# An antibody against the acidic surface of an antitoxin

The antibody covers a largely helical patch of its target, an antitoxin, where aspartates and glutamates cluster beside a methionine and a leucine. The patch continues into a loop bearing tyrosine, proline and histidine. The heavy chain lies across the helices, while the light chain mostly meets the loop.

Target sequence: MTIERISVDPNICHGQACIKGTRIPVHQIVRMLANGDQMDQLLEDYPTIHIKDIYACLDYAATLAEEQITPLEKLESAV

Starting antibody Fv: VH: QVQLVQSGAEVKKPGSSVKVSCKASGGDLSKRILSWVRQAPGQGLEYLGWIHASIDTTKYNEKFKGRVTITADKSTSTAYMELSSLRSEDTAVYYCARFSFQSTPNREPGDYWGQGTMVTVSS VL: DVVMTQSPLSLPVTLGQPASISCRSSQSLVDSDGDTLLYWFQQRPGQSPRRLIYKVSNRDSGVPDRFSGSGSGTDFTLKISRVEAEDVGVYYCMQALQEPYTFGQGTKLEIK

A model of the two together, with the target as the first chain:
């Protein structure tokens, strides 16, 4: 599956999803936002990131969070 | 206004390590990237790497892989750069810096640099 | 790494005259959205560097309008329309398209 502005390449970021054209992992951006970083601060710190890239990272995370099939037993034993 | 204040000059022997500190005042160290850059005497600028303290994430220039370690202490708003296995070529002024690569409407312009820390490696 | 090459490395200039500094990158600095990630810094004697220009041609607040940046792709220029005594120092271009960020060798501007 392809999400605009996101790439997966086994030779980049250990095959993790990254913002296309960069080596910045999606999980890094999502974690910074979850920790309360402001979007304009991310834009100032990362010269190759645009606001639509941040939205793409969030959309990628939301897609992964969508339940396809997750057995309840697996969730409970992972605690 | 953010100020970055660095530790004082150091004289080191080859093969040893140096740890330079950079303390932020007037701003929040933990939610911004802090970069390290060096400048050998009479030479240009060389990027070392950066840290984002809130998620404890670092990135290093591959040239220095294995010798440079960047850390931060959020409780004191202080970042550290440690360079090991020192050589005479590591003699330089070391800067911490907070780059702003684009403008936003409500922020002061530009980057912020520490005053620099001279590290001299000699026998 | 992206190699940044400046010329000249030494630039003696008469007060009030224009100055021009060239910077060339080993690859295009244009990102996927069309931004060109080329920056100019000034380092006055005995001081830390400071940014003058971001993304080719945008002056930082407080930078005099006698400074201008231009260029595209791999070839860039910083111009000072009329050099003043306070402009003495070393000027660096920097690319931020690809980590590690890399600087040119520096151009030392001096008053003749």
């Amino acid at each position: 599956m392809t999400i605009e502005r996101i790439s997966v390449d086994p030779n980049i970021c250990h095959g993790q999803a990254c913002i296309k054209g960069t080596r910045i992992p999606v999980h890094q951006i999502v974690r910074m936002l979850a920790n309360g970083d402001q979007m304009d601060q991310l834009l100032e710190d990362y010269p190759t990131i645009h606001i639509k890239d941040i939205y793409a990272c969030l959309d990628y995370a939301a897609t992964l969070a969508e339940e396809q099939i997750t057995p309840l037993e697996k969730l409970e034993s992972a605690v | 206004q953010v100020q970055l204040v660095q530790s004082g000059a150091e004289v080191k022997k080859p093969g040893s390590s140096v740890k330079v500190s950079c303390k932020a005042s007037g701003g929040d160290l933990s939610k911004r990237i802090l970069s390290w850059v060096r400048q050998a005497p009479g030479q240009g600028l060389e990027y070392l790497g950066w840290i984002h303290a809130s998620i404890d994430t670092t990135k290093y220039n591959e040239k220095f892989k294995g010798r440079v370690t960047i850390t931060a202490d959020k409780s004191t708003s202080t970042a550290y750069m440690e360079l090991s296995s020192l050589r005479s070529e590591d003699t330089a002024v070391y800067y911490c810096a907070r780059f702003s690569f684009q403008s936003t409407p409500n922020r002061e312009p530009g980057d912020y640099w520490g005053q620099g820390t001279m590290v001299t490696v000699s026998s | 790494d992206v190699v940044m090459t400046q010329s000249p490395l030494s630039l003696p200039v008469t007060l009030g005259q224009p100055a021009s500094i060239s910077c060339r990158s080993s690859q295009s600095l244009v990102d996927s959205d069309g931004d060109t990630l080329l920056y100019w810094f000034q380092q006055r004697p005995g001081q830390s560097p400071r940014r003058l220009i971001y993304k080719v041609s945008n002056r930082d607040s407080g930078v005099p309008d006698r400074f201008s940046g231009s260029g595209s792709g791999t070839d860039f220029t910083l111009k000072i329309s009329r050099v003043e005594a306070e402009d003495v120092g070393v000027y660096y271009c920097m690319q931020a398209l690809q980590e590690p960020y890399t600087f040119g060798q520096g151009t030392k501007l001096e008053i003749k």

Residues are numbered sequentially along each chain, not by an antibody convention. All structures and outcomes here are computed predictions, untested by experiment.

## Round 1: light-chain D33E

Light-chain Asp33, in CDR-L1, forms a salt bridge with target Arg5 and rests against His50, but also lies near the target's Asp53. Once D33E is made, the predicted interaction is strengthened, and the mutation is kept. Glutamate preserves the Arg5 and His50 contacts without the close approach to Asp53, so its extra methylene may ease charge repulsion.

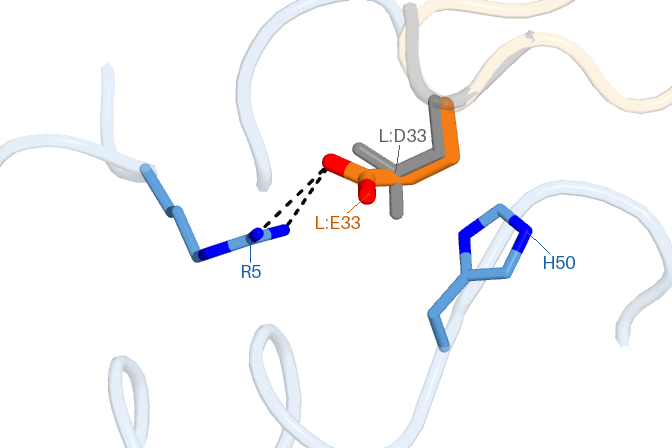
Light-chain D33E beside target Arg5 and His50, with the old side chain gray, the new one orange and target residues blue. The close-ups each come from a single predicted structure, whose polar contacts are dashed; the text goes by what most predictions agree on, which may be fewer bonds.

## Round 2: heavy-chain R32H

Heavy-chain Arg32, in CDR-H1, leans on target Gln41 and makes salt bridges with Glu44 and Asp45. R32H gives a worse predicted binder and is dropped. Histidine retains only the Gln41 contact, probably because a short, mostly neutral side chain cannot replace arginine against those carboxylates.

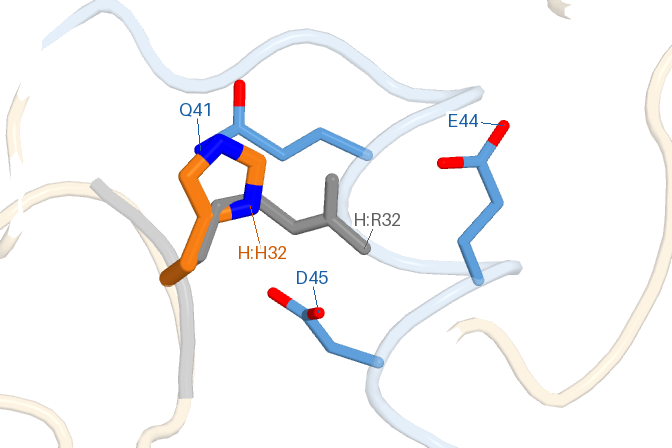
Heavy-chain R32H with target Gln41, Glu44 and Asp45.

## Round 3: heavy-chain F99S

Heavy-chain Phe99, at the base of CDR-H3, only grazes target Glu44 and Asp45. For the F99S variant, modelled binding is far weaker than for the best design so far, and no reliable pose emerges. The target contacts do not explain this; perhaps the ring supports the loop from within.

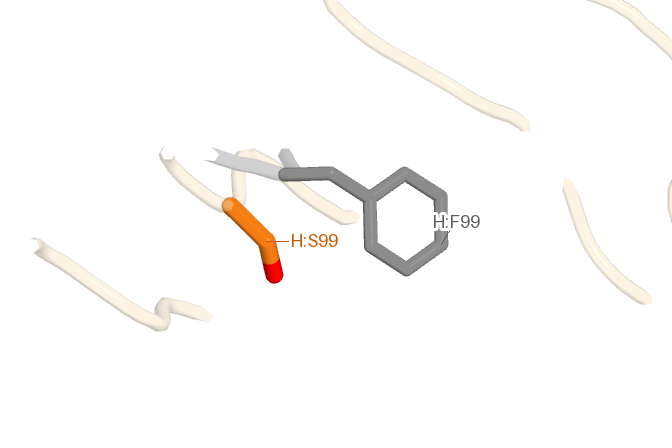
Heavy-chain F99S, with no target residue near enough to draw.

## Round 4: heavy-chain I33L/H52W/F101K

Heavy-chain Ile33, in CDR-H1, sits against target Asp45 and Tyr46. His52, in CDR-H2, touches target Met32 and hydrogen-bonds to Asp37 and Tyr46. Phe101, in CDR-H3, pairs its backbone with that of target Glu44 and contacts Asp45 and Pro47.

With I33L/H52W/F101K in place, the antibody is predicted to fall far short of the best design so far, and its placement becomes uncertain. Crowding by tryptophan or loss of the phenyl ring could contribute, but the mutations cannot be judged separately.

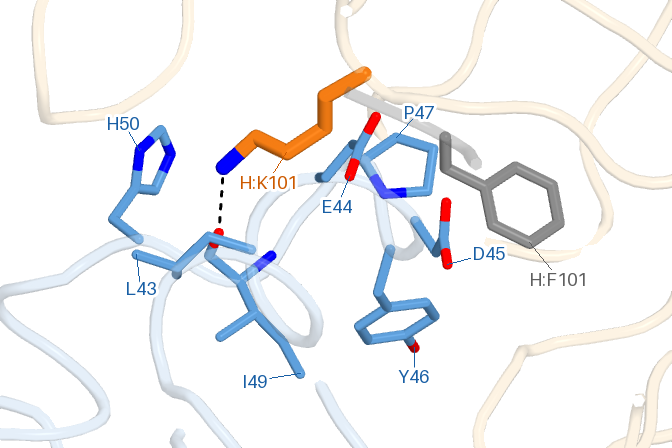
Heavy-chain F101K near target Glu44, Asp45, Tyr46 and Pro47.

## Round 5: heavy-chain I55V/T57A and light-chain E33D

In CDR-H2, heavy-chain Ile55 lies on target Gln28, Arg31 and Met32, and Thr57 brushes Gln28. Light-chain Glu33, beside target Arg5 and His50, reverts to aspartate. Once these mutations are made, predicted binding is roughly preserved, and the best design so far stays.

Valine loses Gln28, alanine still skims it, and aspartate keeps its partners while hydrogen-bonding to His50. The approach to target Asp53 does not reappear, so glutamate's earlier advantage may depend on context, or opposing effects may cancel.

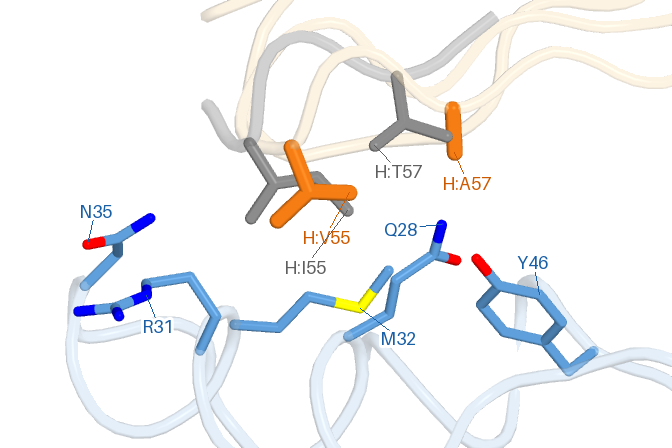
Heavy-chain I55V/T57A near target Gln28, Arg31 and Met32.

## Round 6: heavy-chain F99Y/S100P/S103P

Within CDR-H3, Phe99 scarcely reaches the target, Ser100 rests on target Glu44, and Ser103 has no consistent partner. F99Y/S100P/S103P gives a far worse predicted binder, with no trustworthy pose. Proline restricts the backbone and tyrosine adds a hydroxyl to accommodate, so any of these mutations might distort the loop.

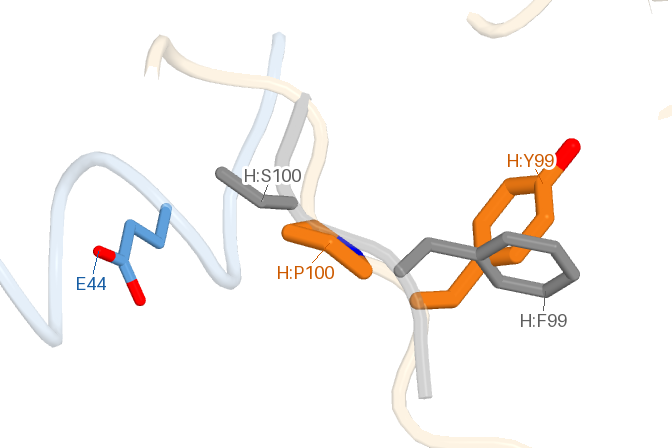
Heavy-chain F99Y/S100P beside target Glu44.

## Round 7: heavy-chain K31R/I33E/F99S

Heavy-chain Lys31, in CDR-H1, forms a salt bridge with target Asp37 and hydrogen-bonds to the Asn35 backbone. It changes along with heavy-chain Ile33, which lies on target Asp45 and Tyr46, and Phe99, with its marginal contacts.

This variant's computed binding is far weaker than that of the best design so far, and its pose is unresolved. F99S alone is already damaging, and a glutamate beside target Asp45 may add repulsion.

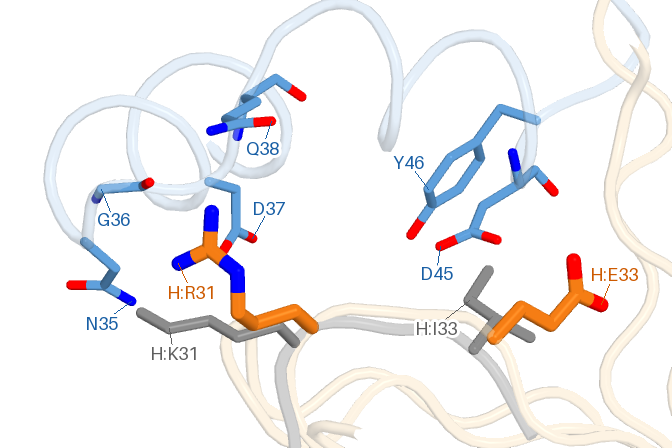
Heavy-chain K31R/I33E laid onto the earlier design's pose, near target Asn35, Asp37, Asp45 and Tyr46.

## Round 8: heavy-chain R32Y

Tyrosine now replaces heavy-chain Arg32, the partner of target Gln41, Glu44 and Asp45. With R32Y in place, the antibody is expected to underperform the best design so far by a wide margin. It cannot be placed reliably, but as with histidine, losing the positive charge is a likely cause.

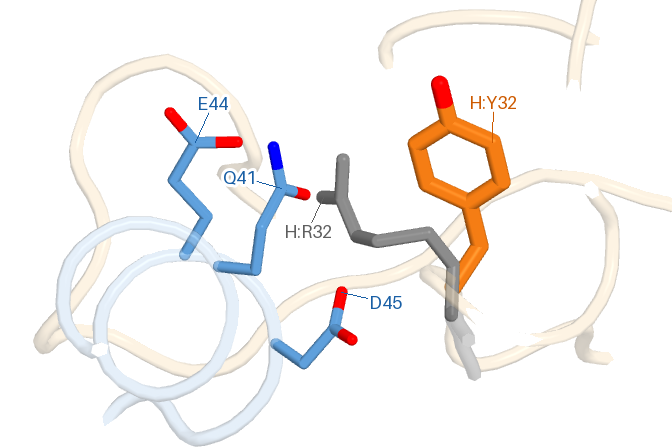
Heavy-chain R32Y laid onto the earlier design's pose, with target Gln41, Glu44 and Asp45.

## Round 9: heavy-chain Q102Y

Heavy-chain Gln102, in CDR-H3, lies against target Leu43 and hydrogen-bonds to its backbone. Once Q102Y is made, the predicted interaction is undermined. There is no dependable pose to inspect, though a bulky phenol plausibly cannot reproduce the bond made by a flexible amide.

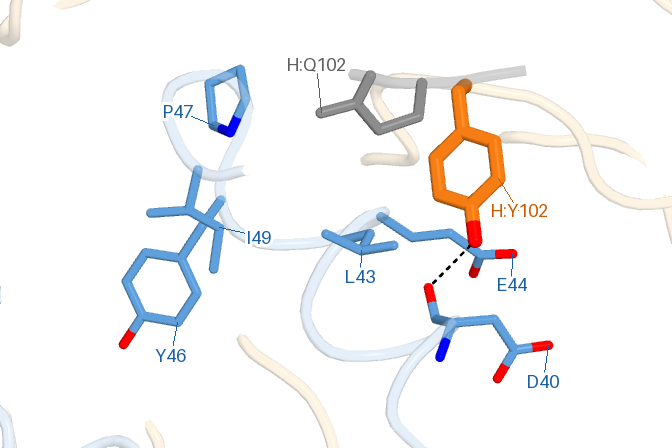
Heavy-chain Q102Y near target Leu43, Glu44 and Ile49.

## Round 10: heavy-chain K31N/R32Q and light-chain L97H

Heavy-chain Lys31 pairs with target Asp37, and its neighbour Arg32 with target Glu44 and Asp45. Light-chain Leu97, in CDR-L3, just brushes target Thr48. Together, the mutations give a far worse predicted binder with no settled pose. Neutralizing CDR-H1 opposite an acidic surface is the likeliest explanation, although L97H may contribute.

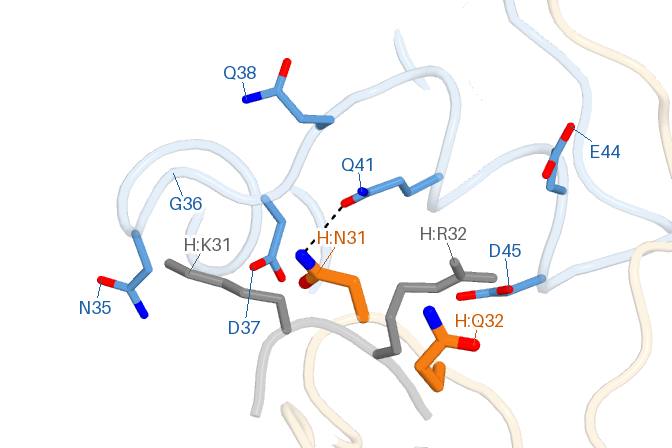
Heavy-chain K31N/R32Q facing target Asp37, Gln41, Glu44 and Asp45.

## Round 11: heavy-chain H52R

The best design so far still carries only light-chain D33E, and its heavy-chain His52 touches target Met32 and hydrogen-bonds to Asp37 and Tyr46. For the H52R variant, predicted binding is stronger, and the mutation is carried forward.

Arginine lies against target Met32 and Tyr46 and forms salt bridges with Asp37 and Asp45. Its length and charge probably let it span these carboxylates while retaining contact with the nonpolar surface beside them.

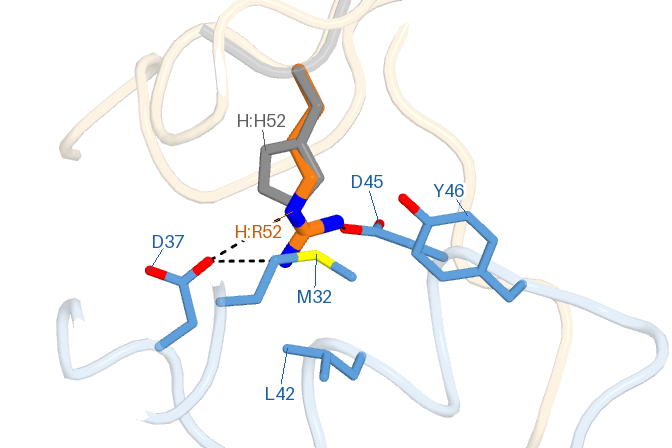
Heavy-chain H52R among target Met32, Asp37, Asp45 and Tyr46.

## Round 12: heavy-chain I33A

Heavy-chain Ile33 hydrogen-bonds through its backbone to target Asp45 and nestles against that residue and Tyr46. With I33A in place, the antibody is predicted to underperform the best design so far. Alanine keeps the Asp45 contacts but no longer reaches Tyr46, suggesting that hydrophobic contact with the tyrosine matters.

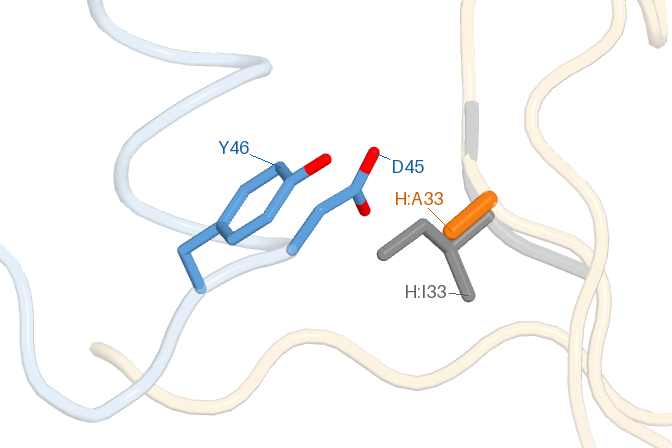
Heavy-chain I33A with target Asp45 and Tyr46.

## Round 13: heavy-chain S103P/T104V and light-chain L37F

Heavy-chain Ser103 makes no lasting target contact, while Thr104 touches target Asp40 and hydrogen-bonds to Glu44. Light-chain Leu37, in CDR-L1, rests on target Pro47. Once these mutations are made, the modelled interaction is strengthened, and all are kept.

Valine gives up the hydrogen bond but touches target Leu43 as well as Asp40 and Glu44. Phenylalanine covers target Pro47 and Thr48, and proline remains without a partner. Elsewhere in the heavy chain, Ser100 gains a hydrogen bond to target Glu44, Arg32 settles against that same glutamate, Lys31 meets target Gly36, and Arg52 leaves target Tyr46. Broader packing and a stiffer CDR-H3 could each help, but no single mutation can be credited.

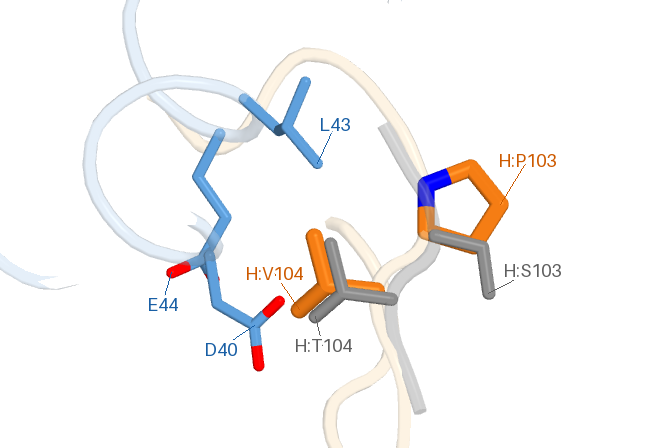
Heavy-chain S103P/T104V with target Asp40, Leu43 and Glu44.

## Round 14: heavy-chain F101H/Q102I/P105Y

Heavy-chain Phe101 lies on target Pro47 and bonds backbone to backbone with Glu44. Further along CDR-H3, Gln102 hydrogen-bonds to the target backbone at Leu43 and Ile49, and Pro105 grazes target Asp40.

F101H/Q102I/P105Y gives a far worse predicted binder, whose position on the target is uncertain. Isoleucine cannot make glutamine's side-chain hydrogen bonds, and the other mutations may disturb packing or loop shape.

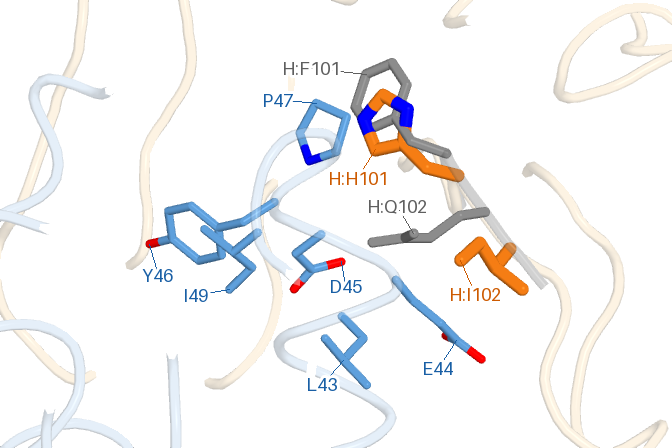
Heavy-chain F101H/Q102I near target Leu43, Glu44, Pro47 and Ile49.

## Round 15: light-chain D35S

Light-chain Asp35, in CDR-L1, hydrogen-bonds to target His50. The D35S variant's predicted binding is on par with that of the best design so far, and aspartate stays. Serine makes no persistent contact, which suggests that this hydrogen bond contributes little.

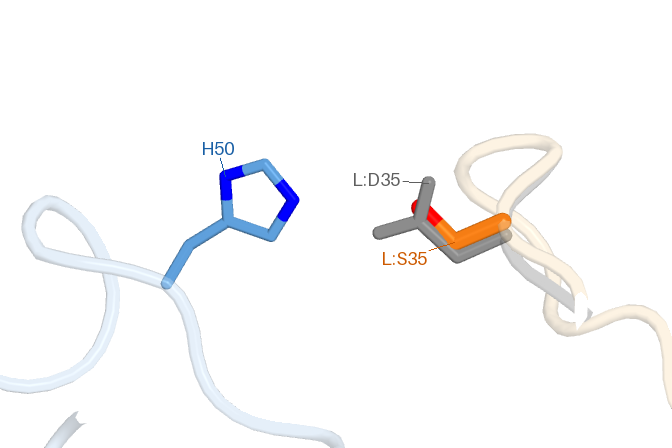
Light-chain D35S beside target His50.

## Round 16: heavy-chain R32H

Heavy-chain Arg32 still contacts target Gln41 and pairs with Glu44 and Asp45, but now shares Asp45 with heavy-chain Arg52. With R32H in place, the antibody is predicted to fall far below the best design so far. Histidine again touches only Gln41, and heavy-chain Lys31 slips off target Gly36. The added arginine apparently cannot stand in for Arg32.

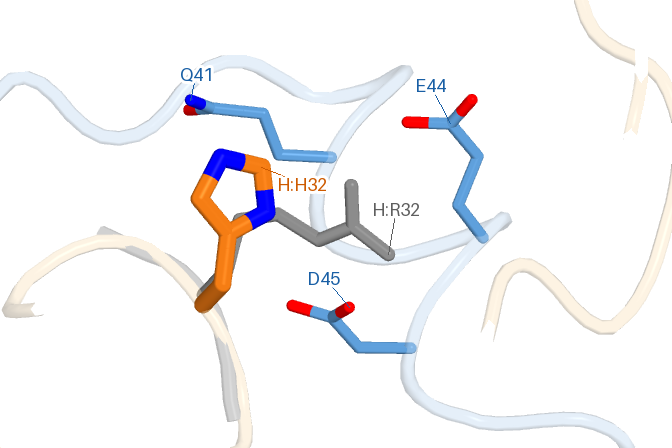
Heavy-chain R32H opposite target Gln41, Glu44 and Asp45.

## The resulting design and the target's preferences

The best design overall comes from round 13 and carries heavy-chain H52R/S103P/T104V and light-chain D33E/L37F. It is predicted to bind far better than the starting antibody, with moderate confidence in the modelled interface.

Its sequence: VH: QVQLVQSGAEVKKPGSSVKVSCKASGGDLSKRILSWVRQAPGQGLEYLGWIRASIDTTKYNEKFKGRVTITADKSTSTAYMELSSLRSEDTAVYYCARFSFQPVPNREPGDYWGQGTMVTVSS VL: DVVMTQSPLSLPVTLGQPASISCRSSQSLVDSEGDTFLYWFQQRPGQSPRRLIYKVSNRDSGVPDRFSGSGSGTDFTLKISRVEAEDVGVYYCMQALQEPYTFGQGTKLEIK

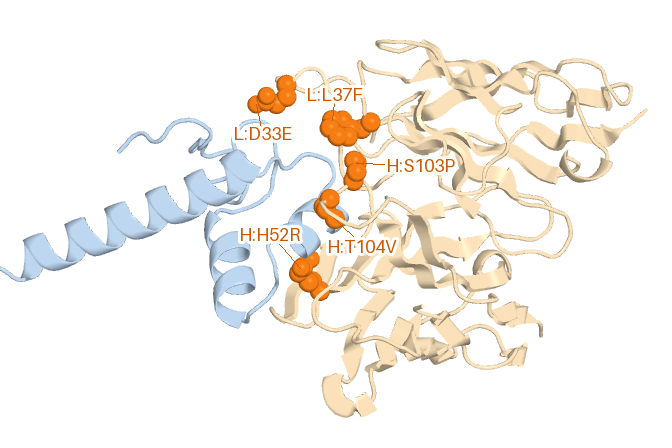
The whole final complex, with the target pale blue, the antibody pale orange and side chains that differ from the start as orange spheres.

The predictions favor long, positive side chains facing target Asp37, Glu44 and Asp45. Single mutations support arginine at heavy-chain positions 32 and 52, and heavy-chain Arg107, never varied, also pairs with Glu44.

Around these charges, they favor hydrophobic packing, most clearly heavy-chain Ile33 against target Tyr46. Heavy-chain Val104 on target Leu43, and heavy-chain Phe101 and light-chain Phe37 on target Pro47, fit this pattern but are tested only in combinations. Glutamine suits heavy-chain position 102, where it bonds to the target backbone, and glutamate suits light-chain position 33, opposite target Arg5. Light-chain position 35 and heavy-chain positions 55 and 57 appear more tolerant.

The predictions argue against neutralizing CDR-H1, shrinking heavy-chain Ile33, or treating heavy-chain Phe99 as dispensable because it hardly meets the target.